Student: The target is thioredoxin from Salibacterium salarium: MNEIDSDGFKNQSQGSTAVVFFYTPLCGTCKLAQQMMEHVEKIYDGFLFYKANINQVPDVAKKEKIESVPCLKLYKNGQVMETIYAFHSIPSLLKKLHPSLKQFIKTNK

The starting design is a nanobody, numbered sequentially rather than by an antibody scheme: QVQLVESGGGLVQAGGSLRLSCAASGFTVELALIAWYRQAPGKEREWVAAIIPMYDITKYADSVKGRFTISRDNAKNTVYLQMNSLKPEDTAVYYCYVINSGAYWGQGTQVTVSA

The predicted pose of the binder on its target:
Amino acid sequence: MNEIDSDGFKNQSQGSTAVVFFYTPLCGTCKLAQQMMEHVEKIYDGFLFYKANINQVPDVAKKEKIESVPCLKLYKNGQVMETIYAFHSIPSLLKKLHPSLKQFIKTNK
Amino acid sequence: QVQLVESGGGLVQAGGSLRLSCAASGFTVELALIAWYRQAPGKEREWVAAIIPMYDITKYADSVKGRFTISRDNAKNTVYLQMNSLKPEDTAVYYCYVINSGAYWGQGTQVTVSA
Repeated sequence: MNEIDSDGFKNQSQGSTAVVFFYTPLCGTCKLAQQMMEHVEKIYDGFLFYKANINQVPDVAKKEKIESVPCLKLYKNGQVMETIYAFHSIPSLLKKLHPSLKQFIKTNK
Repeated sequence: QVQLVESGGGLVQAGGSLRLSCAASGFTVELALIAWYRQAPGKEREWVAAIIPMYDITKYADSVKGRFTISRDNAKNTVYLQMNSLKPEDTAVYYCYVINSGAYWGQGTQVTVSA
């Protein structure tokens, strides 16, 4: 996942489809959640997945009402479709994400 | 306790085939993401393929697409990697990997492809 700043967040969250993973470096639970998201990213084609250190984008964290980390937000056509704080398993994440993202899977195996 | 046991590695000539098995215990493969990684001597461990059984999703690294197939048998709680048209550059230790409530690795199985 590519790191984004405040300007990158504006561009990607207002575009077609983006998934943003909000974290901090000192967050104990963020390490496993980031590993999960790195595998989820491999499922889908294109540059859809970004990460943001909320200590470096406090304006974004406030605007997006990030209450804790890890946090995942799905954006589609400028709208928040999903906000996820629970990273229990990849299948549980995909239950929320896959309906909006399934079109980004390559048809070749 | 999560355990992954790889088997099926060995020595094969280029153009040959091998089938790797990853027998899992301590979790249900249906409820996880399971992947194969490989590590050639002097190189970093690289992702090869992944399966999410619940959604029948499979993905492959570009270097193995069309040659390798990942599959599972839920009744045996086992994931497979069918490797066809093997090349010398496929020579590596192959690791099974699961991420669920934690990230776990198997001990690996050696695959050697001779010219």

How does it sit?

Tutor: It lies across a mostly helical face. On the binder, Leu33 in CDR1, framework Tyr37 and Tyr97 in CDR3 surround the target's His39, while Ile99 rests against target Leu32, Gln35 and Met36. CDR2 covers target Ile43, Pro91 and Leu94, and its Lys59 forms a salt bridge with target Asp45. All the structures and effects here are computed, with predicted complexes judged at the interface, and none is measured.

Student: What happens with glutamate in place of the binder's Lys59?

Tutor: The variant ranks far lower. Lysine lies against target Ile43 and pairs with Asp45, but with glutamate the complex cannot be modelled reliably. Putting a negative charge beside Asp45 probably turns attraction into repulsion.

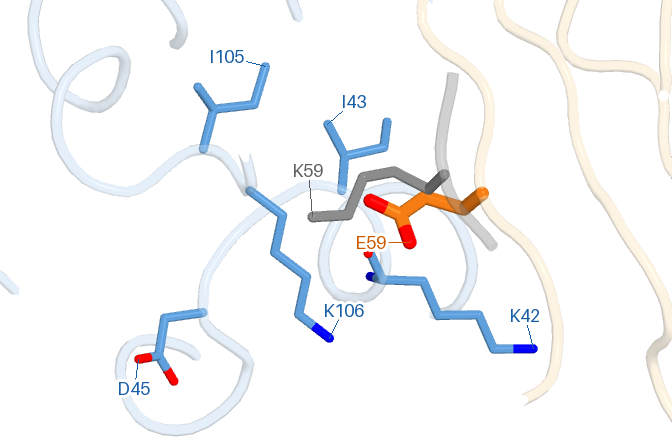
Glutamate (orange) in place of Lys59 (gray), with target residues in blue, including Lys42, Ile43 and Asp45. Throughout, dashed lines are the polar contacts of just the one model drawn; a bond that most other predictions lack is treated as absent in the text.

Student: And phenylalanine in place of Ile99?

Tutor: It is a much poorer predicted binder. Isoleucine's fit against target Leu32, Gln35 and Met36 gives way to an uncertain placement of the nanobody. The ring may be too bulky for that spot.

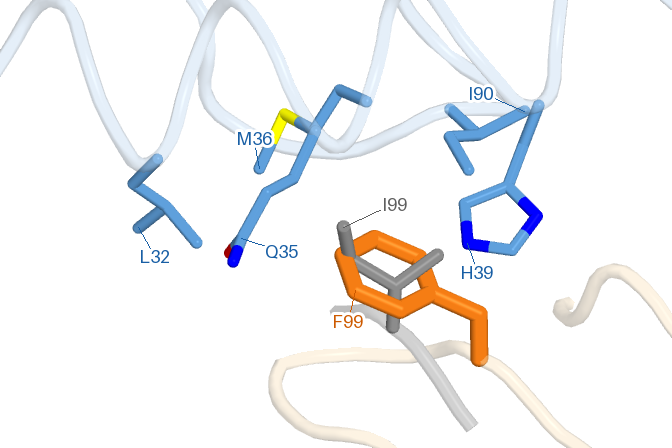
Phenylalanine in place of Ile99, with target Leu32, Gln35 and Met36.

Student: What about leucine in place of Ile99?

Tutor: That also scores far below the starting design, with no dependable binding position. Leucine matches isoleucine in size but branches one carbon farther from the backbone, so shape seems to matter against this helix.

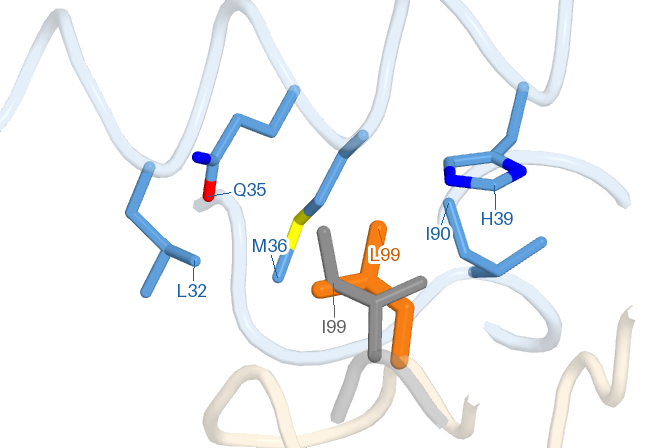
Leucine in place of Ile99, with target Leu32, Gln35 and Met36.

Student: How does glutamine in place of Met54, in CDR2, fare?

Tutor: It ranks higher and becomes the running best. Methionine leans on target Pro91, whereas glutamine only grazes it, and neighboring binder Tyr55 gains contact with target His98. A polar side chain may suit this edge position and let the loop settle differently.

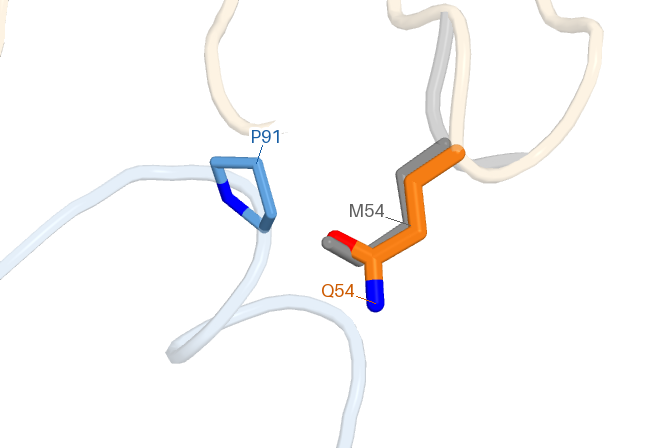
Glutamine in place of Met54, with target Pro91.

Student: From there, what does methionine in place of Ile99 do?

Tutor: The predicted effect is negative. In the running best, isoleucine reaches target Ile90 as well as Leu32, Gln35 and Met36, and methionine meets the same residues. The contacts don't explain the loss, though a flexible, unbranched chain may be costlier to hold still.

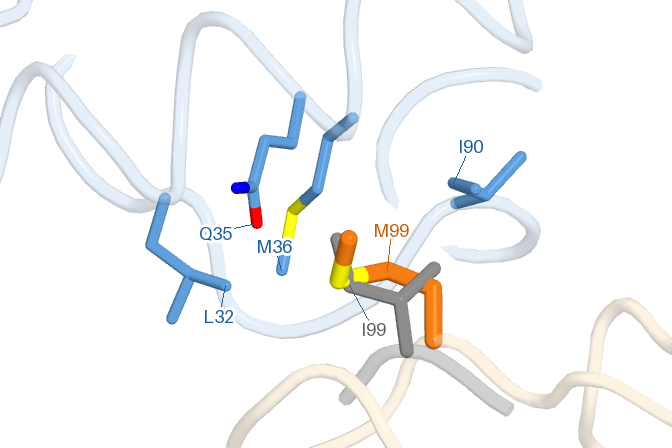
Methionine in place of Ile99, with target Leu32, Gln35, Met36 and Ile90.

Student: Suppose we combine glutamate in place of Leu31, in CDR1, with phenylalanine in place of Tyr55?

Tutor: The pair is predicted to stabilize the complex, and both are carried forward. Position 31 only brushes target Pro91 either way. Phenylalanine gives up tyrosine's hydrogen bonds to the backbone of target Pro91 and Lys95, but stays against Pro91, Leu94 and His98 and now also lies along Lys95. Nonpolar contact may compensate for the lost bonds, although neither swap can be credited alone.

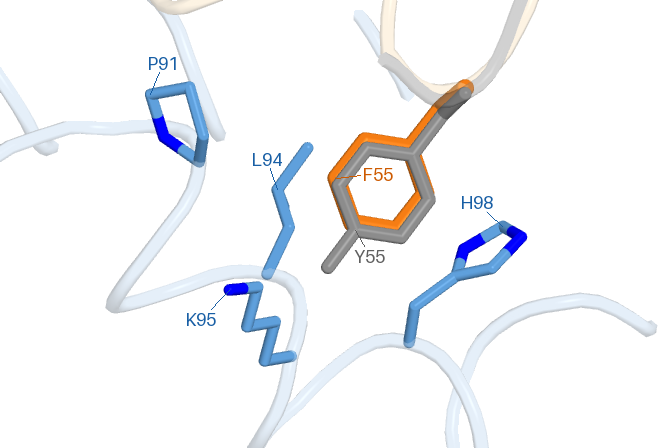
Phenylalanine in place of Tyr55, with target Pro91, Leu94, Lys95 and His98.

Student: What about tyrosine in place of Lys59?

Tutor: It ranks about level, so lysine stays. In this model of the running best, lysine touches target Ile43 and hydrogen-bonds to Asn108. Tyrosine bonds instead to the backbone of His39 and rests on Lys42 and Ile43, while binder Tyr37 presses closer to His39. The trade appears even, suggesting that a positive charge is not essential here.

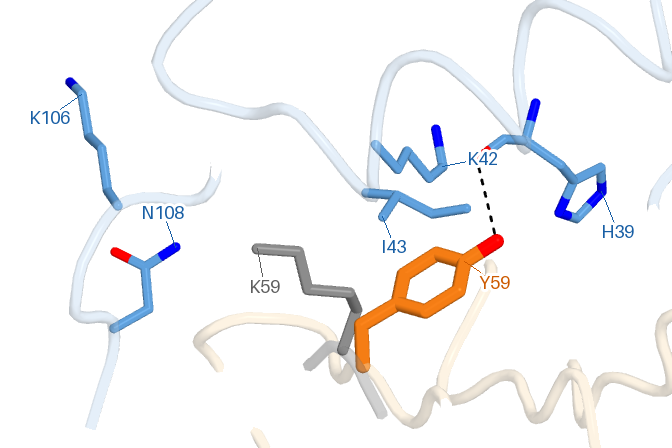
Tyrosine in place of Lys59, with target His39, Lys42, Ile43 and Asn108.

Student: And tryptophan in place of Phe55?

Tutor: It scores far below the running best. The larger ring keeps target Leu94, Lys95 and His98 but loses Pro91, and added contact between binder Tyr37 and target His39 does not make up for it. Tryptophan may be too large to sit where phenylalanine does.

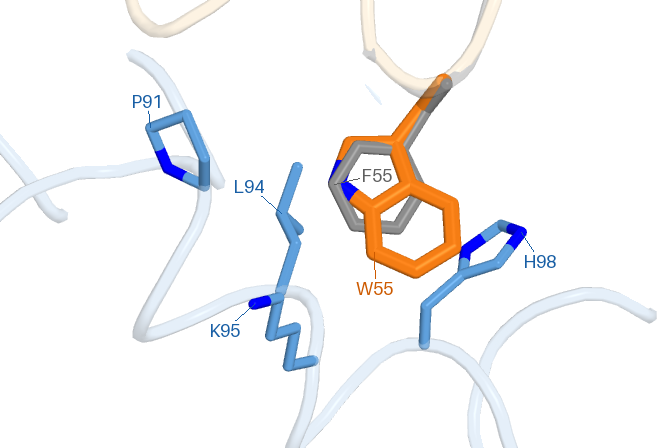
Tryptophan in place of Phe55, with target Pro91, Leu94, Lys95 and His98.

Student: What comes of valine in place of Ile52, in CDR2?

Tutor: It is a better predicted binder and takes over as the running best. Isoleucine touches target Ile43 and Leu94, while valine, one carbon smaller, keeps only Leu94. Losing a contact doesn't explain a gain, but the trim might relieve crowding.

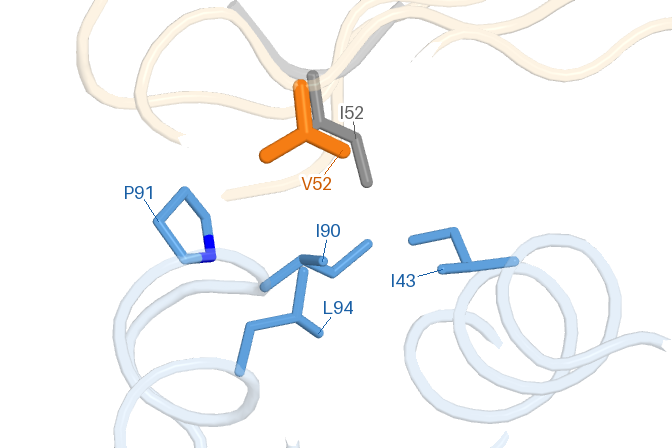
Valine in place of Ile52, with target Ile43 and Leu94.

Student: With valine kept, how about proline in place of Ile99?

Tutor: That is predicted to destabilize the complex severely. Proline leaves target Leu32, Gln35 and Met36, touching His39 and Ile90 instead, and binder Ile57 picks up target Ile105. Proline's short ring probably cannot cover isoleucine's patch, and it may also distort CDR3.

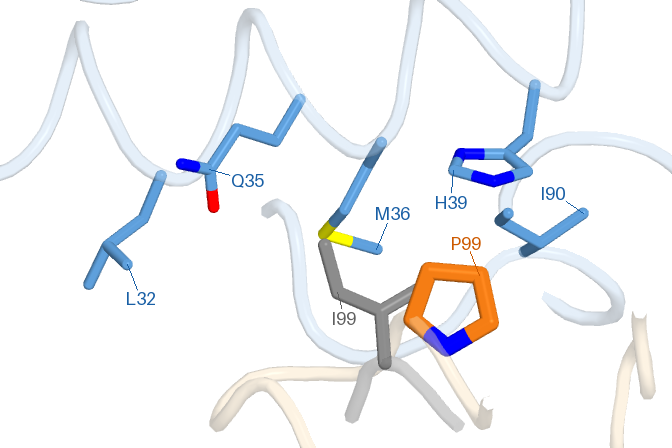
Proline in place of Ile99, with target Leu32, Gln35, Met36, His39 and Ile90.

Student: Valine in place of Leu33?

Tutor: The predicted effect is strongly negative. Leucine spans target His39 and Ile90, and with valine no trustworthy arrangement emerges. The shorter side chain may be unable to bridge them.

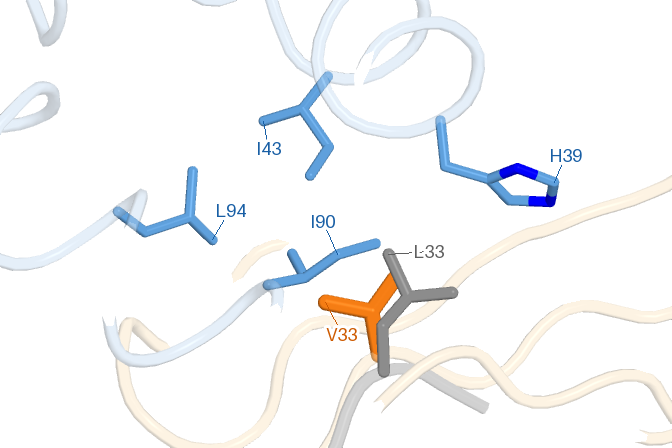
Valine in place of Leu33, with target His39 and Ile90.

Student: What does methionine in place of Tyr97 do?

Tutor: It ranks much lower. Tyrosine lies against target His39, which methionine hardly reaches, and binder Ile99 gains contact with His39 while losing target Ile90. A flat aromatic ring likely suits the histidine and helps keep CDR3 in position.

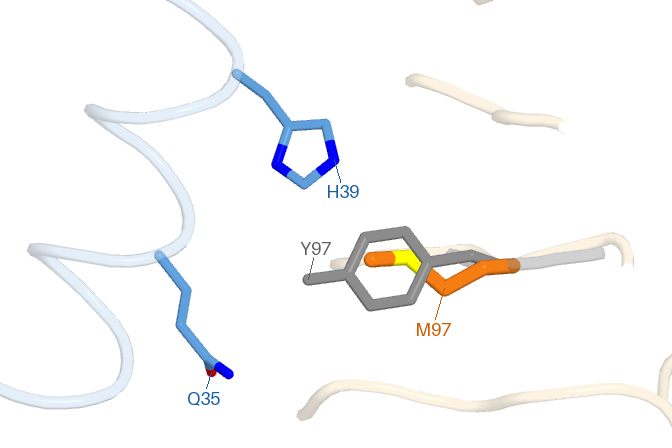
Methionine in place of Tyr97, with target Gln35 and His39.

Student: And leucine in place of Phe55?

Tutor: It is a poorer predicted binder. Leucine retains target Leu94 but lets go of Pro91, Lys95 and His98. Its binder neighbors partly fill in, with Val52 meeting Pro91 and Gln54 touching and hydrogen-bonding to Lys95. Even so, leucine seems too small to replace the ring's broad face.

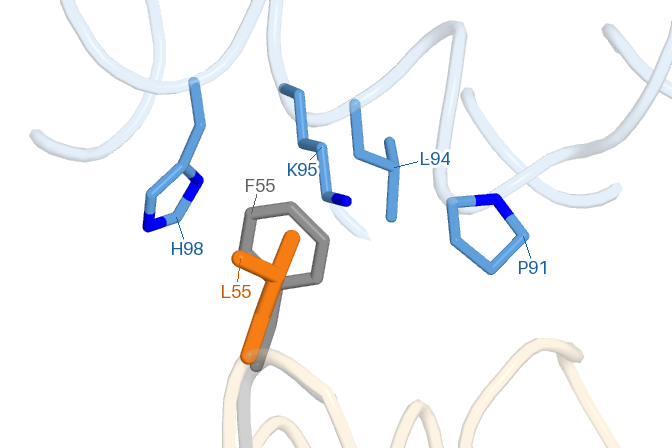
Leucine in place of Phe55, with target Pro91, Leu94, Lys95 and His98.

Student: How about tyrosine in place of Ile99?

Tutor: It scores far below the running best. Where isoleucine nestles among target Leu32, Gln35, Met36 and Ile90, tyrosine yields no credible model of the complex. As with phenylalanine, the ring is probably a poor fit.

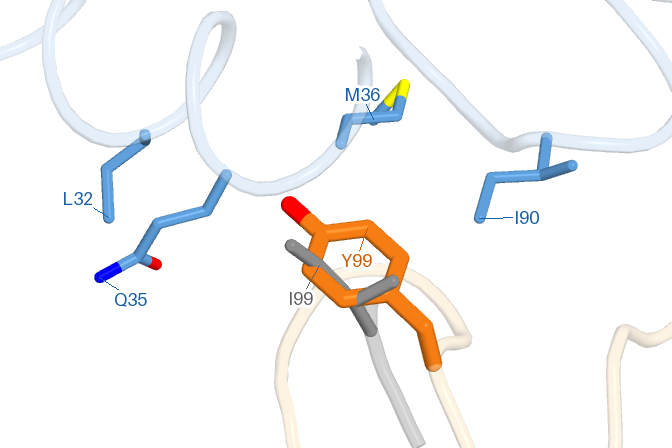
Tyrosine in place of Ile99, with target Leu32, Gln35, Met36 and Ile90.

Student: What if threonine in place of Leu33 comes together with isoleucine in place of Lys59?

Tutor: The combination is predicted to destabilize the complex greatly. Threonine keeps target Ile90 but loses His39. Isoleucine preserves contact with target Lys42 and Ile43, but cannot make the salt bridge to Asp45 or the hydrogen bond to the Lys106 backbone that lysine has here. Either swap could be responsible, though the earlier valine result makes shortening position 33 a suspect.

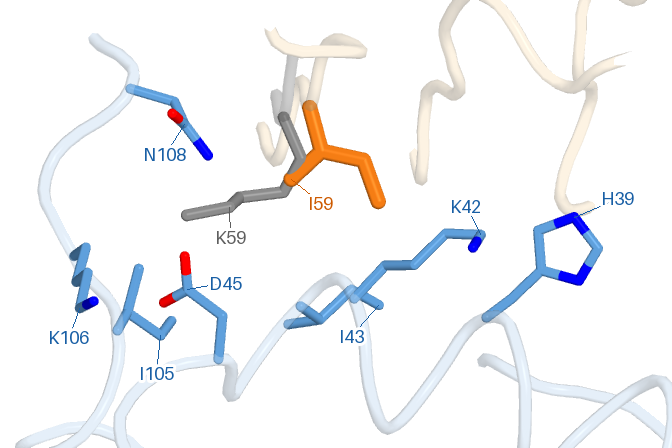
Isoleucine in place of Lys59, with target Lys42, Ile43, Asp45 and Lys106.

Student: Serine in place of Gly102, in CDR3?

Tutor: The predicted effect is neutral, and glycine stays. Both residues only skim target Leu32, so the added hydroxyl seems to have little to act on.

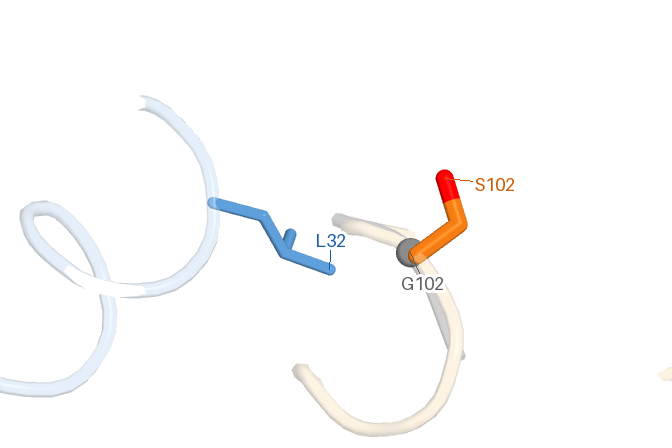
Serine in place of Gly102, with target Leu32.

Student: And leucine in place of both Ala35, in CDR1, and Phe55?

Tutor: That variant ranks far lower. Alanine sits just at the edge of target His39 and phenylalanine covers the stretch from Pro91 to His98, but with both leucines the nanobody's placement is unreliable. Leucine at 55 alone does less harm, so the extra bulk at 35 probably adds to the damage, perhaps by crowding His39.

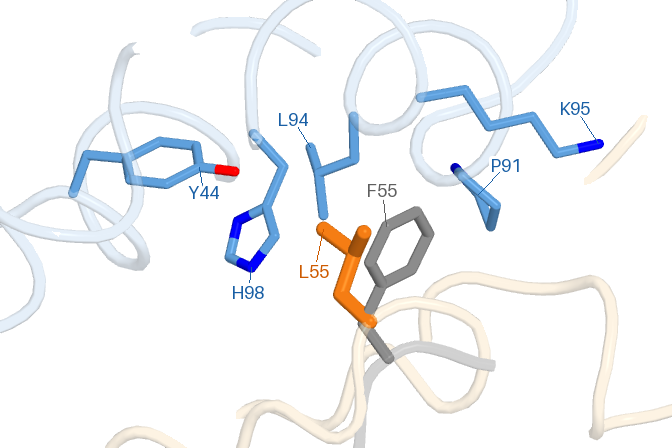
Leucine in place of Phe55, with the variant laid onto the earlier design's pose beside target Pro91, Leu94, Lys95 and His98.

Student: Which design comes out best overall?

Tutor: The one carrying Glu31, Val52, Gln54 and Phe55. It ranks far higher than the start, and its interface is predicted with confidence: QVQLVESGGGLVQAGGSLRLSCAASGFTVEEALIAWYRQAPGKEREWVAAIVPQFDITKYADSVKGRFTISRDNAKNTVYLQMNSLKPEDTAVYYCYVINSGAYWGQGTQVTVSA

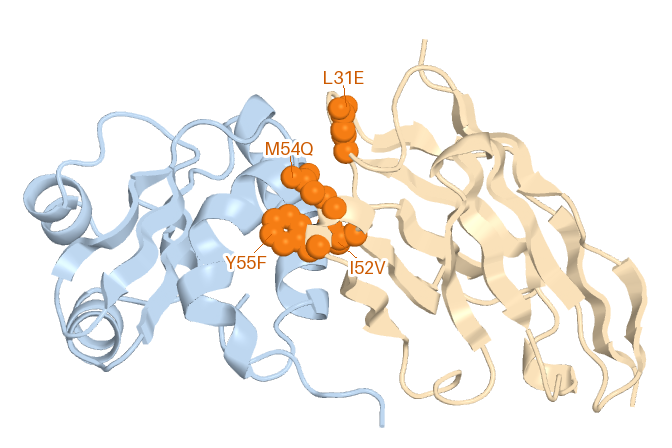
The whole final complex, with the target pale blue, the binder pale orange and side chains that differ from the start as orange spheres.

Student: So what does this target want from a binder?

Tutor: The predictions favor closely fitted, mostly nonpolar side chains. Against target Leu32, Gln35, Met36 and Ile90, they favor isoleucine at binder position 99 over leucine, methionine, proline or an aromatic ring. Around target His39, they favor the reach of Leu33, the ring of Tyr97 and probably a small residue at 35, with Tyr37 supplying a hydrogen bond.

On the target's Pro91 to His98 stretch, they favor phenylalanine at binder position 55, where tryptophan seems too large and leucine too small, flanked by compact Val52 and polar Gln54. Near target Ile43 and Asp45, position 59 does about equally well with lysine or tyrosine, each offering both nonpolar contact and a polar bond. The main things to avoid are a negative charge at 59, shortening 33, losing the ring at 97 and reshaping 99.